# Editing a minibinder against an Hsp90 ATPase activator homologue

The target is the Activator of Hsp90 ATPase homologue 1/2-like C-terminal domain-containing protein from Rhodobacterales.

Target sequence: MTETILEKSIYLKATPAQVWAYLTDPEKLAVWFHKPSAPLVDGAYEMFGVESGDRLIWGKVLLAEPFLRLHYTFTIAPMGEQVSTVKWQLTEVAGGTNLSLRHEGMPQGVAAFDLTLAMDKGWDDHLARLRASAHSQQAQ

Starting binder: LLNDPDYVSTIRSPEVLEEMFRQFKAAGALTPELEALYERYEDDPRANQELIRAFYEFLGPENVPSY

The predicted pose of the binder on its target:
């Protein structure tokens, strides 16, 4: 049995604390991703589309170590009752932070091909917005 | 982002990458360069990323859904 895993790593010109805010603060998340109703620091969560107000993502926080790592479960409607896990890790490097994403437990098989691509492309698009937002804040 | 040296992206799924292979081959788009990447991708994240990038280009970027 082969688990489907999406992995991303992106360099950000921002401190770990600044990056942490982009991962946990509802107002920052609303800029690049979707808006949760409360900071992503513990417990159950739901995220809503900024424009639609629809519930897009739900799950629970598994681990929150400020400025270091954030893990939460992750379900969207196409997953049905399946639960995936999102794992973020922050590493301080010269001039900024390396932010790593590991999205595990994705639905498997050829039937999940389109969903896997949509999630992969979605993370690319969202992370591009995160970097643009974080770097815009540094420039000002 | 897939062309950015400060960004690394992989899909660890033999089933997904093999489906991409079948689609490349069916369209007559499987080049020796792509075949070489398929020999390396399990141990080389950049080869994995390049296969994904090539597949999105093959589909046309505007035709790739994004969740």
């Amino acid at each position: 049995m082969t688990e489907t895993i999406l992995e991303k790593s992106i360099y950000l010109k921002a401190t770990p604390a600044q990056v942490w805010a982009y991962l946990t603060d509802p107002e920052k998340l609303a800029v690049w991703f979707h808006k949760p109703s409360a900071p992503l620091v513990d417990g159950a969560y739901e995220m809503f589309g900024v424009e639609s107000g629809d519930r897009l993502i739900w799950g629970k926080v598994l681990l929150a170590e400020p400025f270091l790592r954030l893990h939460y479960t992750f379900t969207i409607a196409p997953m049905g009752e399946q639960v995936s896990t999102v794992k973020w890790q922050l590493t301080e490097v010269a001039g900024g932070t390396n932010l790593s994403l590991r999205h595990e437990g994705m639905p498997q098989g050829v039937a999940a091909f389109d969903l896997t691509l949509a999630m992969d492309k979605g993370w690319d698009d969202h992370l591009a917005r995160l970097r643009a937002s974080a770097h815009s804040q540094q420039a000002q | 982002l897939l062309n950015d040296p400060d960004y690394v992206s992989t899909i660890r799924s033999p089933e997904v990458l093999e489906e991409m292979f079948r689609q490349f081959k069916a369209a007559g788009a499987l080049t020796p360069e792509l075949e070489a990447l398929y020999e390396r991708y399990e141990d080389d994240p950049r080869a994995n990323q390049e296969l994904i990038r090539a597949f999105y280009e093959f589909l046309g970027p505007e035709n790739v859904p994004s969740y």

All structures and binding effects here are computed estimates that would need confirming by experiment.

## Round 1: R12K+E19A+I52L+P65N

On the binder's strand, R12 paired with target I5 and formed a salt bridge with E7. E19 (first helix) rested on target F113, I52 (third helix) grazed D120, and P65 (tail) lay against A118.

Versus the starting design, the variant was predicted to be the weaker binder. K12 kept the salt bridge and A19 still met F113, but N65 only brushed the target. Losing proline's packing and rigidity may have contributed.

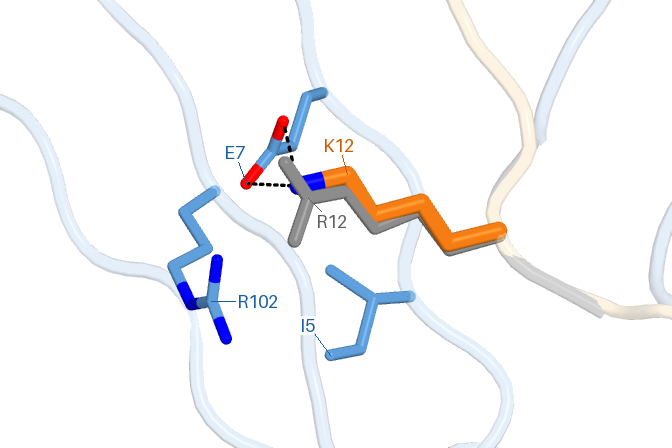
R12K beside target I5, E7 and R102, with the old side chain gray, the new one orange and target residues blue. Each close-up shows one of several predicted models, with close polar atoms joined by dashes; the discussion ignores those that don't recur across predictions.

## Round 2: E50R+Y67L

E50, in the binder's third helix, had no stable contact. The terminal Y67 packed on target I76, P78, A118 and M119.

The pair was predicted to leave the binder better able to bind, and was carried forward. L67 kept the packing and backbone hydrogen bond at target A118, and its backbone also bonded to H126. A smaller hydrophobe may seat the tail better, though R50, still off the interface, could have helped indirectly.

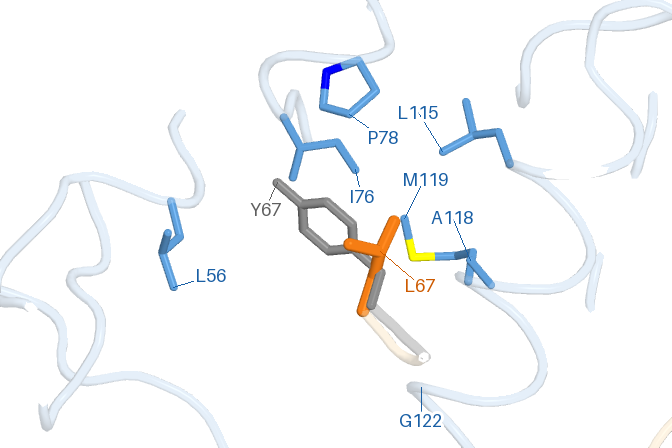
Y67L near target I76, P78, A118 and M119.

## Round 3: V8R+V64I+L67I

The binder's V8 paired backbones with target S9. In the tail, V64 touched target K121 and L67 sat on A118.

Carrying these edits, the binder was expected to be no different from the best design so far, which stayed. R8 kept the pairing, I64 added target L117, and I67 reached I76 and M119. Extra contacts brought no evident gain.

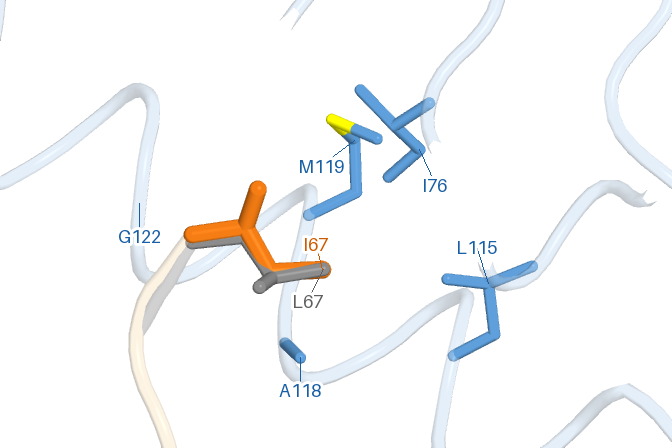
L67I near target I76, A118 and M119.

## Round 4: R12S+V16Y+E19V+Y56M

The binder's R12 bridged to target E7, while V16 and E19 covered F113. Y56, in the third helix, hydrogen-bonded to target L117 and D120.

Predicted binding dropped sharply, and the model could not place the binder reliably. Serine cannot form the salt bridge, and tyrosine may crowd the space valine filled.

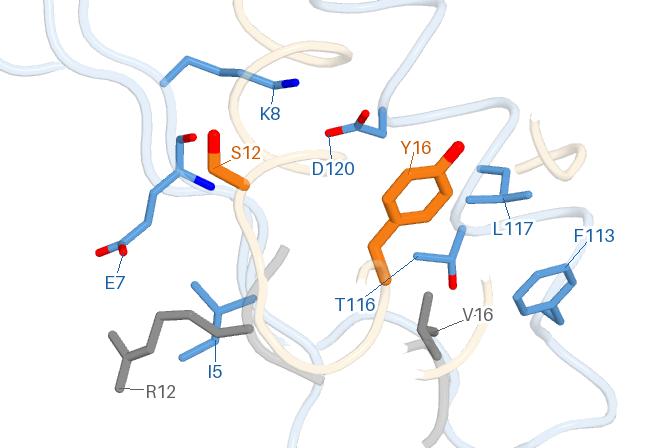
R12S and V16Y laid onto the earlier pose, near target I5, E7, F113 and T116.

## Round 5: R12E+E19M

The binder's R12 again started out paired with target E7, and E19 against F113.

Versus the best design so far, this was predicted to be a much weaker binder, with no dependable pose. Glutamate at 12 would face the target's negative E7, making repulsion a plausible cause, though E19M was not tested alone.

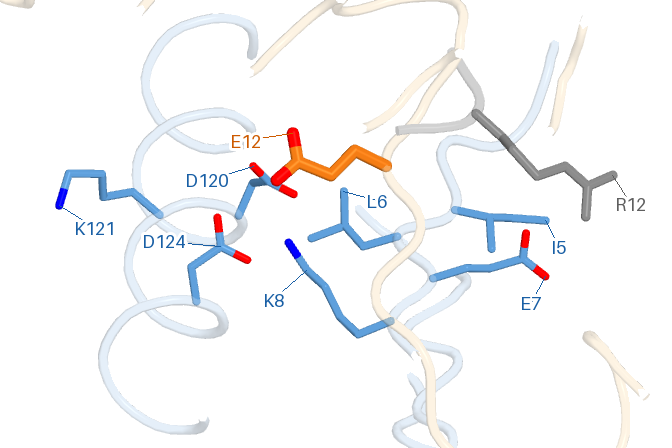
R12E laid onto the earlier pose, near target I5, L6 and E7.

## Round 6: E19S+F55Y

The binder's E19 and third-helix F55 both touched target F113, and F55 also met L117.

The edits were predicted to leave the binder about as able to bind, and were not kept. Both new residues preserved the packing, although binder T10 lost its side-chain bond to target E7. Position 19 apparently did not need its charge.

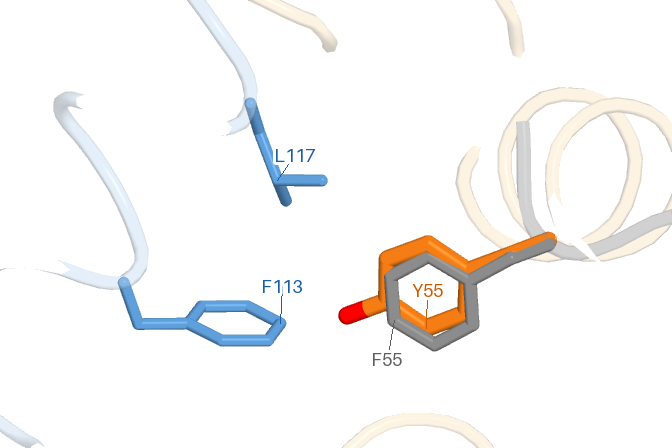
F55Y against target F113 and L117.

## Round 7: L1D+L2Y+S13R+Y56D

At the binder's N-terminus, L1 packed on target I10, D124, L127 and A128, and L2 on D124. S13, just past the strand, hydrogen-bonded to target T4, and Y56 to L117 and D120.

Carrying these edits, the binder was predicted to be far weaker than the best design so far. D1, Y2 and D56 held no lasting contacts, while R13 spread over target T2, E3 and T4. Aspartate at 56 probably suited the acidic neighborhood of target D120 poorly.

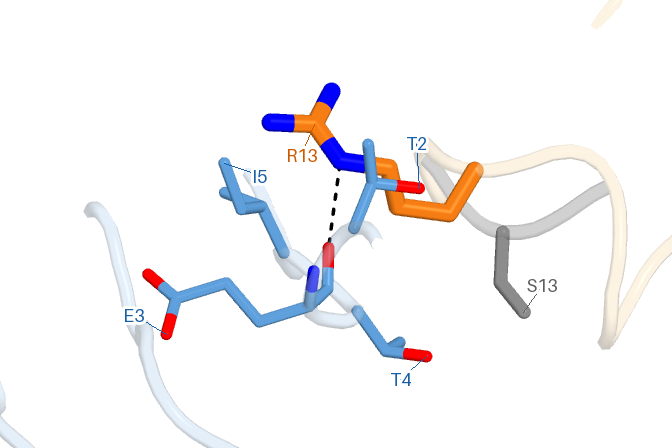
S13R near target T2, E3 and T4.

## Round 8: Y56V+S66H

The binder's Y56 bonded to target L117 and D120, and S66, in the tail, to G122 and D125.

Computed binding stayed roughly level, so neither edit was kept. V56 fell out of contact, H66 leaned on target K121 instead, and binder I11 gained packing on target T116. The lost hydrogen bonds were apparently dispensable or compensated.

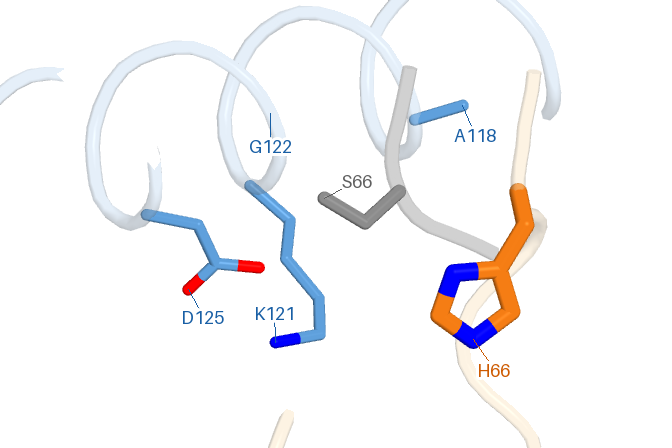
S66H near target K121, G122 and D125.

## Round 9: Y7L+V8L+R12L+P65Y

On the binder's strand, Y7 packed on target K8, I10 and L127 and hydrogen-bonded to D124. V8 paired with target S9, R12 bridged to E7, and the tail's P65 skimmed A118.

Versus the best design so far, the variant was predicted to be far weaker, and no convincing pose emerged. Removing both Y7's ring and R12's charge may have unmoored the strand.

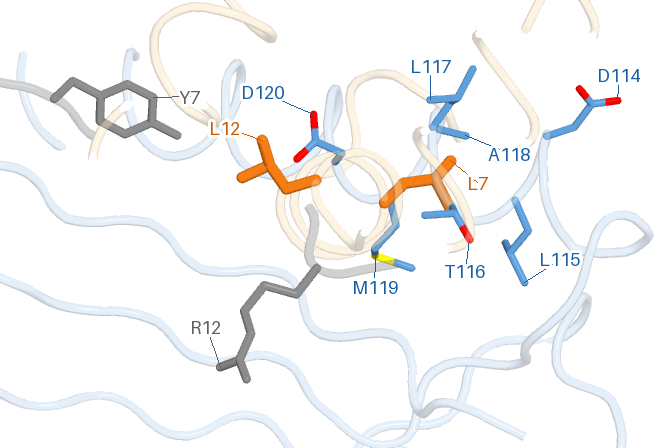
Y7L and R12L laid onto the earlier pose, with target residues D114 to D120.

## Round 10: I11T+P61A+L67H

The binder's strand residue I11 packed on target L6 and D120. In the tail, P61 grazed target K121 and L67 bonded to A118 and H126.

These edits were predicted to leave the binder much less able to bind. T11 hydrogen-bonded to target D120 and A61 packed on K121, but H67 lost the backbone bonds, resting on I76 and M119. Positions 11 and 67 may both prefer nonpolar side chains.

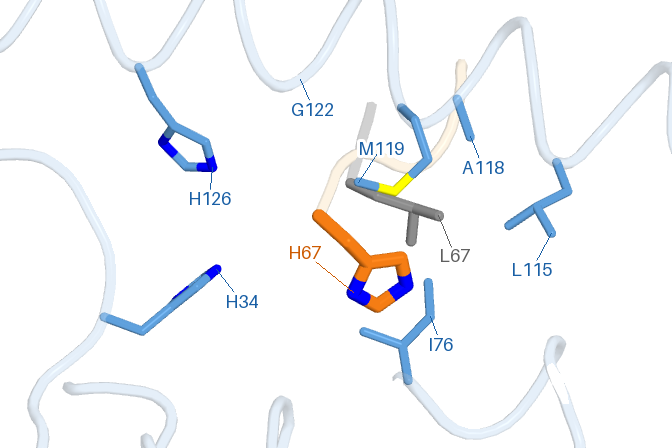
L67H near target I76, A118, M119 and H126.

## Round 11: L1G+S9R+T10A

The binder's L1 covered target I10 and L127. On the strand, S9 hydrogen-bonded to target K8, and T10 to E7.

Carrying these edits, the binder was expected to be far weaker than the best design so far, and its pose was uncertain. Arginine could repel target K8, and alanine favors a strand less than threonine does.

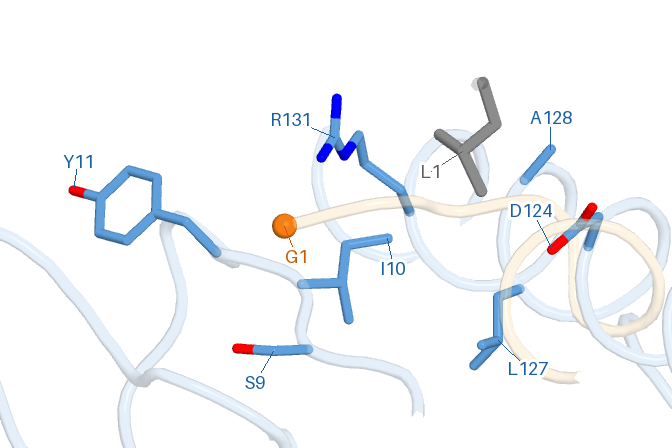
L1G laid onto the earlier pose, near target I10, D124, L127 and A128.

## Round 12: D6G+Q23R+L51F

Just before the binder's strand, D6 packed and paired with target Y11. Q23 (first helix) hardly reached target F113, and L51 (third helix) had no stable contact.

Predicted binding rose, and all three edits were carried forward. R23 packed on target F113, G6 only brushed S9, and F51 stayed off the interface. Arginine's long side chain may cover the aromatic ring better, but its share of the gain is unknown.

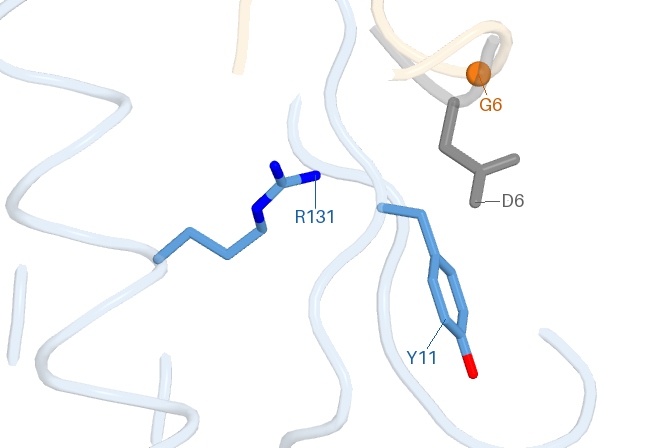
D6G near target Y11 and R131.

## Round 13: T10H+F55L+S66N

The binder's T10 paired with target E7, F55 packed on F113 and L117, and S66 touched K121 and bonded to D125.

Versus the best design so far, this was predicted to be a much weaker binder. H10 kept the pairing and N66 the hydrogen bond, but L55 no longer reached target F113. Lost aromatic packing is one possible cause.

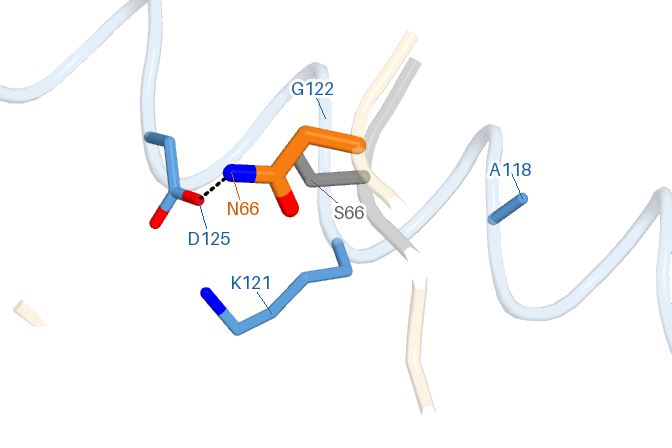
S66N near target K121, G122 and D125.

## Round 14: Y7V+P65L+S66N

The binder's Y7 spanned target K8, I10, D124 and L127. P65 skimmed target A118, and S66 bonded to D125.

The edits were predicted to leave the binder less able to bind. V7 reached only target I10, probably being too short to replace the ring. L65 and N66 retained the A118 and D125 contacts, but binder L67 lost its backbone bond to target A118.

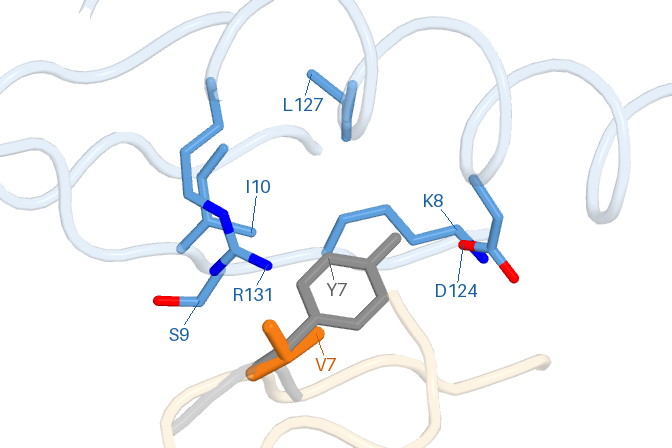
Y7V near target K8, I10, D124 and L127.

## Round 15: V8T+T10K+F55Y

The binder's V8 and T10 paired with target S9 and E7, while F55 lay on F113 and L117.

Carrying these edits, the binder was expected to be weaker than the best design so far. All those contacts survived, so they do not explain the drop. K10 formed no salt bridge with target E7, despite the opposite charges.

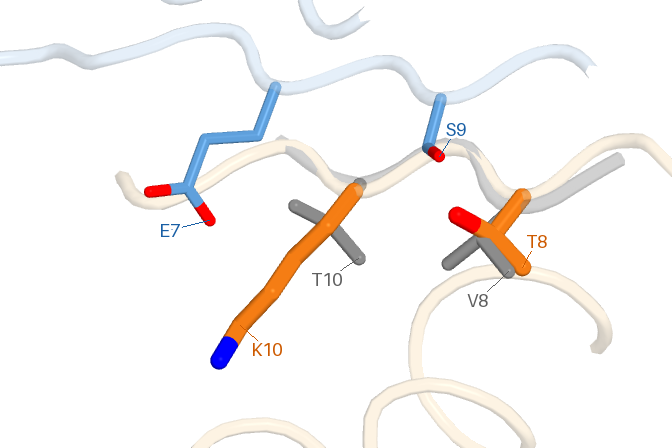
T10K and V8T beside target E7 and S9.

## Round 16: E15Q+I52D+P61R+S66L

E15, in the binder's first helix, packed on target G109. I52 and P61 grazed target D120 and K121, and S66 bonded to D125.

Modelled binding dropped steeply. Q15 barely met the target, D52 and R61 lost contact, and L66 shifted to target M119 as binder V64 and L67 lost contacts too. Leucine may have displaced the tail, and D52 may have repelled target D120.

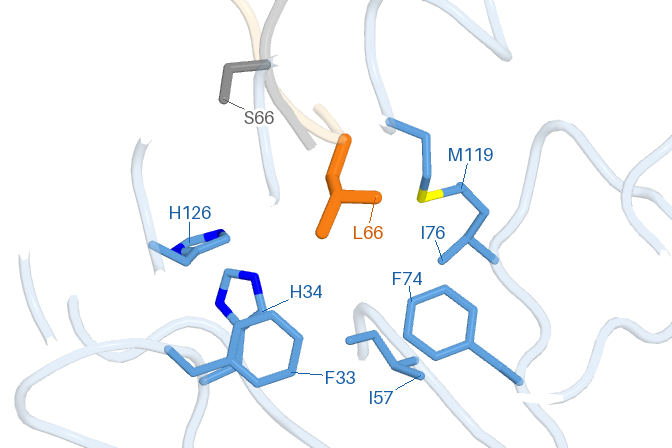
S66L near target H34, I76, M119 and H126, with the old binder laid onto the new pose.

## Round 17: L1D+L17Q+E39R+I52T

The binder's L1 packed on target I10, L127 and A128, and I52 grazed D120. L17 and E39, in the first and second helices, had no stable contacts.

Versus the best design so far, the variant was predicted to be the stronger binder, and was carried forward. D1 traded its packing for a backbone hydrogen bond to target R131. T52 still grazed target D120, and Q17 and R39 stayed clear. Binder G6 paired with target Y11, and Y56 gained K121. The cause is unresolved, but L1D alone seems unlikely to explain round 7.

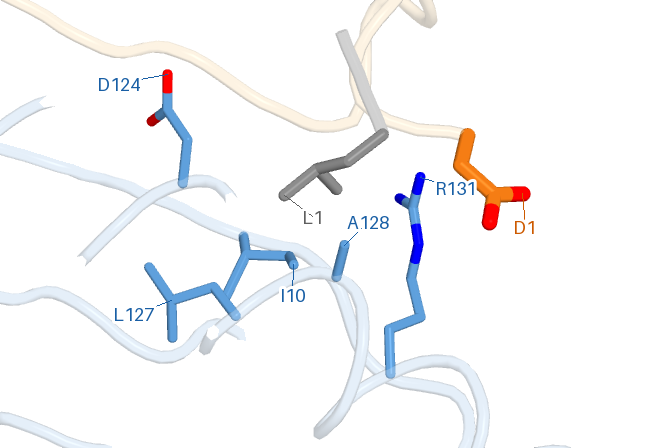
L1D near target I10, L127, A128 and R131.

## Round 18: E19S+Y56F

The binder's E19 touched target F113, while Y56 packed on L117 and K121 and hydrogen-bonded to L117 and D120.

The edits were predicted to leave the binder about as able to bind, and were not kept. Both residues retained their packing, though F56 lost the hydrogen bonds and the tail shifted. As in round 8, Y56's hydroxyl seemed optional.

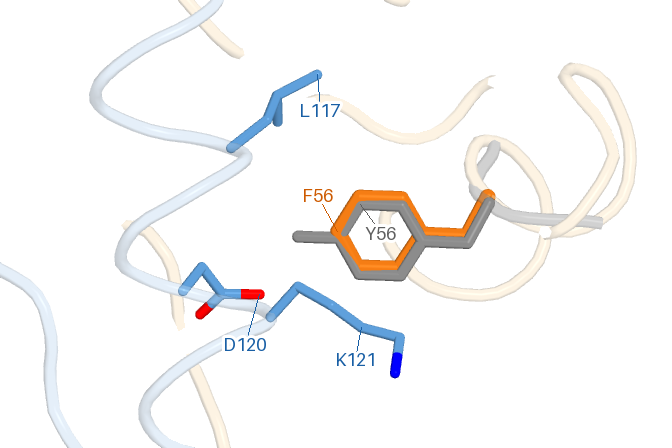
Y56F near target L117, D120 and K121.

## What this target wants

The best design came from round 17 and carried L1D+D6G+L17Q+Q23R+E39R+E50R+L51F+I52T+Y67L. It had a confidently modelled interface and was predicted to bind far better than the starting design.

Final binder: DLNDPGYVSTIRSPEVQEEMFRRFKAAGALTPELEALYRRYEDDPRANQRFTRAFYEFLGPENVPSL

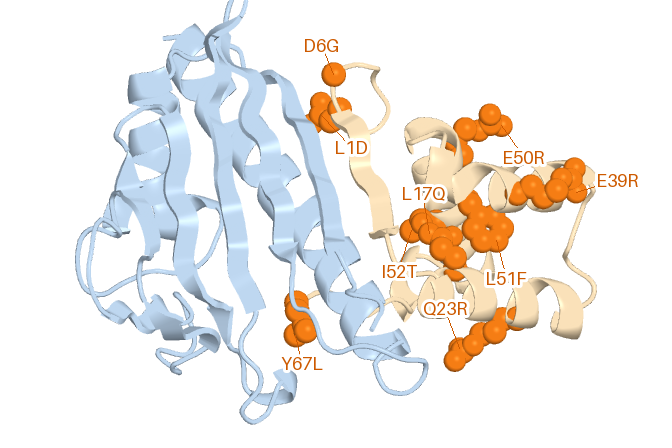
The final complex, with the target pale blue, the binder pale orange and changed side chains as orange spheres.

The predictions favor a binder strand paired along target I5 to Y11. On it, they favor tyrosine at 7 to span target I10, D124 and L127, a small polar residue at 9 beside K8, threonine at 10, a hydrophobe at 11 against L6, and arginine at 12 facing E7. Every variant replacing Y7, T10 or R12 was predicted to be weaker, though always alongside other edits.

Around target F113, they favor packing from binder V16, M20, R23 and an aromatic ring at 55. In the tail, they favor proline at 65, serine or histidine at 66, and leucine or isoleucine at 67 against target A118. Binder positions 19 and 56 tolerated some substitutions, and position 1 did not need a hydrophobe.

The predictions argue against acidic side chains facing target E7 or D120, a positive one facing K8, and polar replacements at binder positions 11 and 67.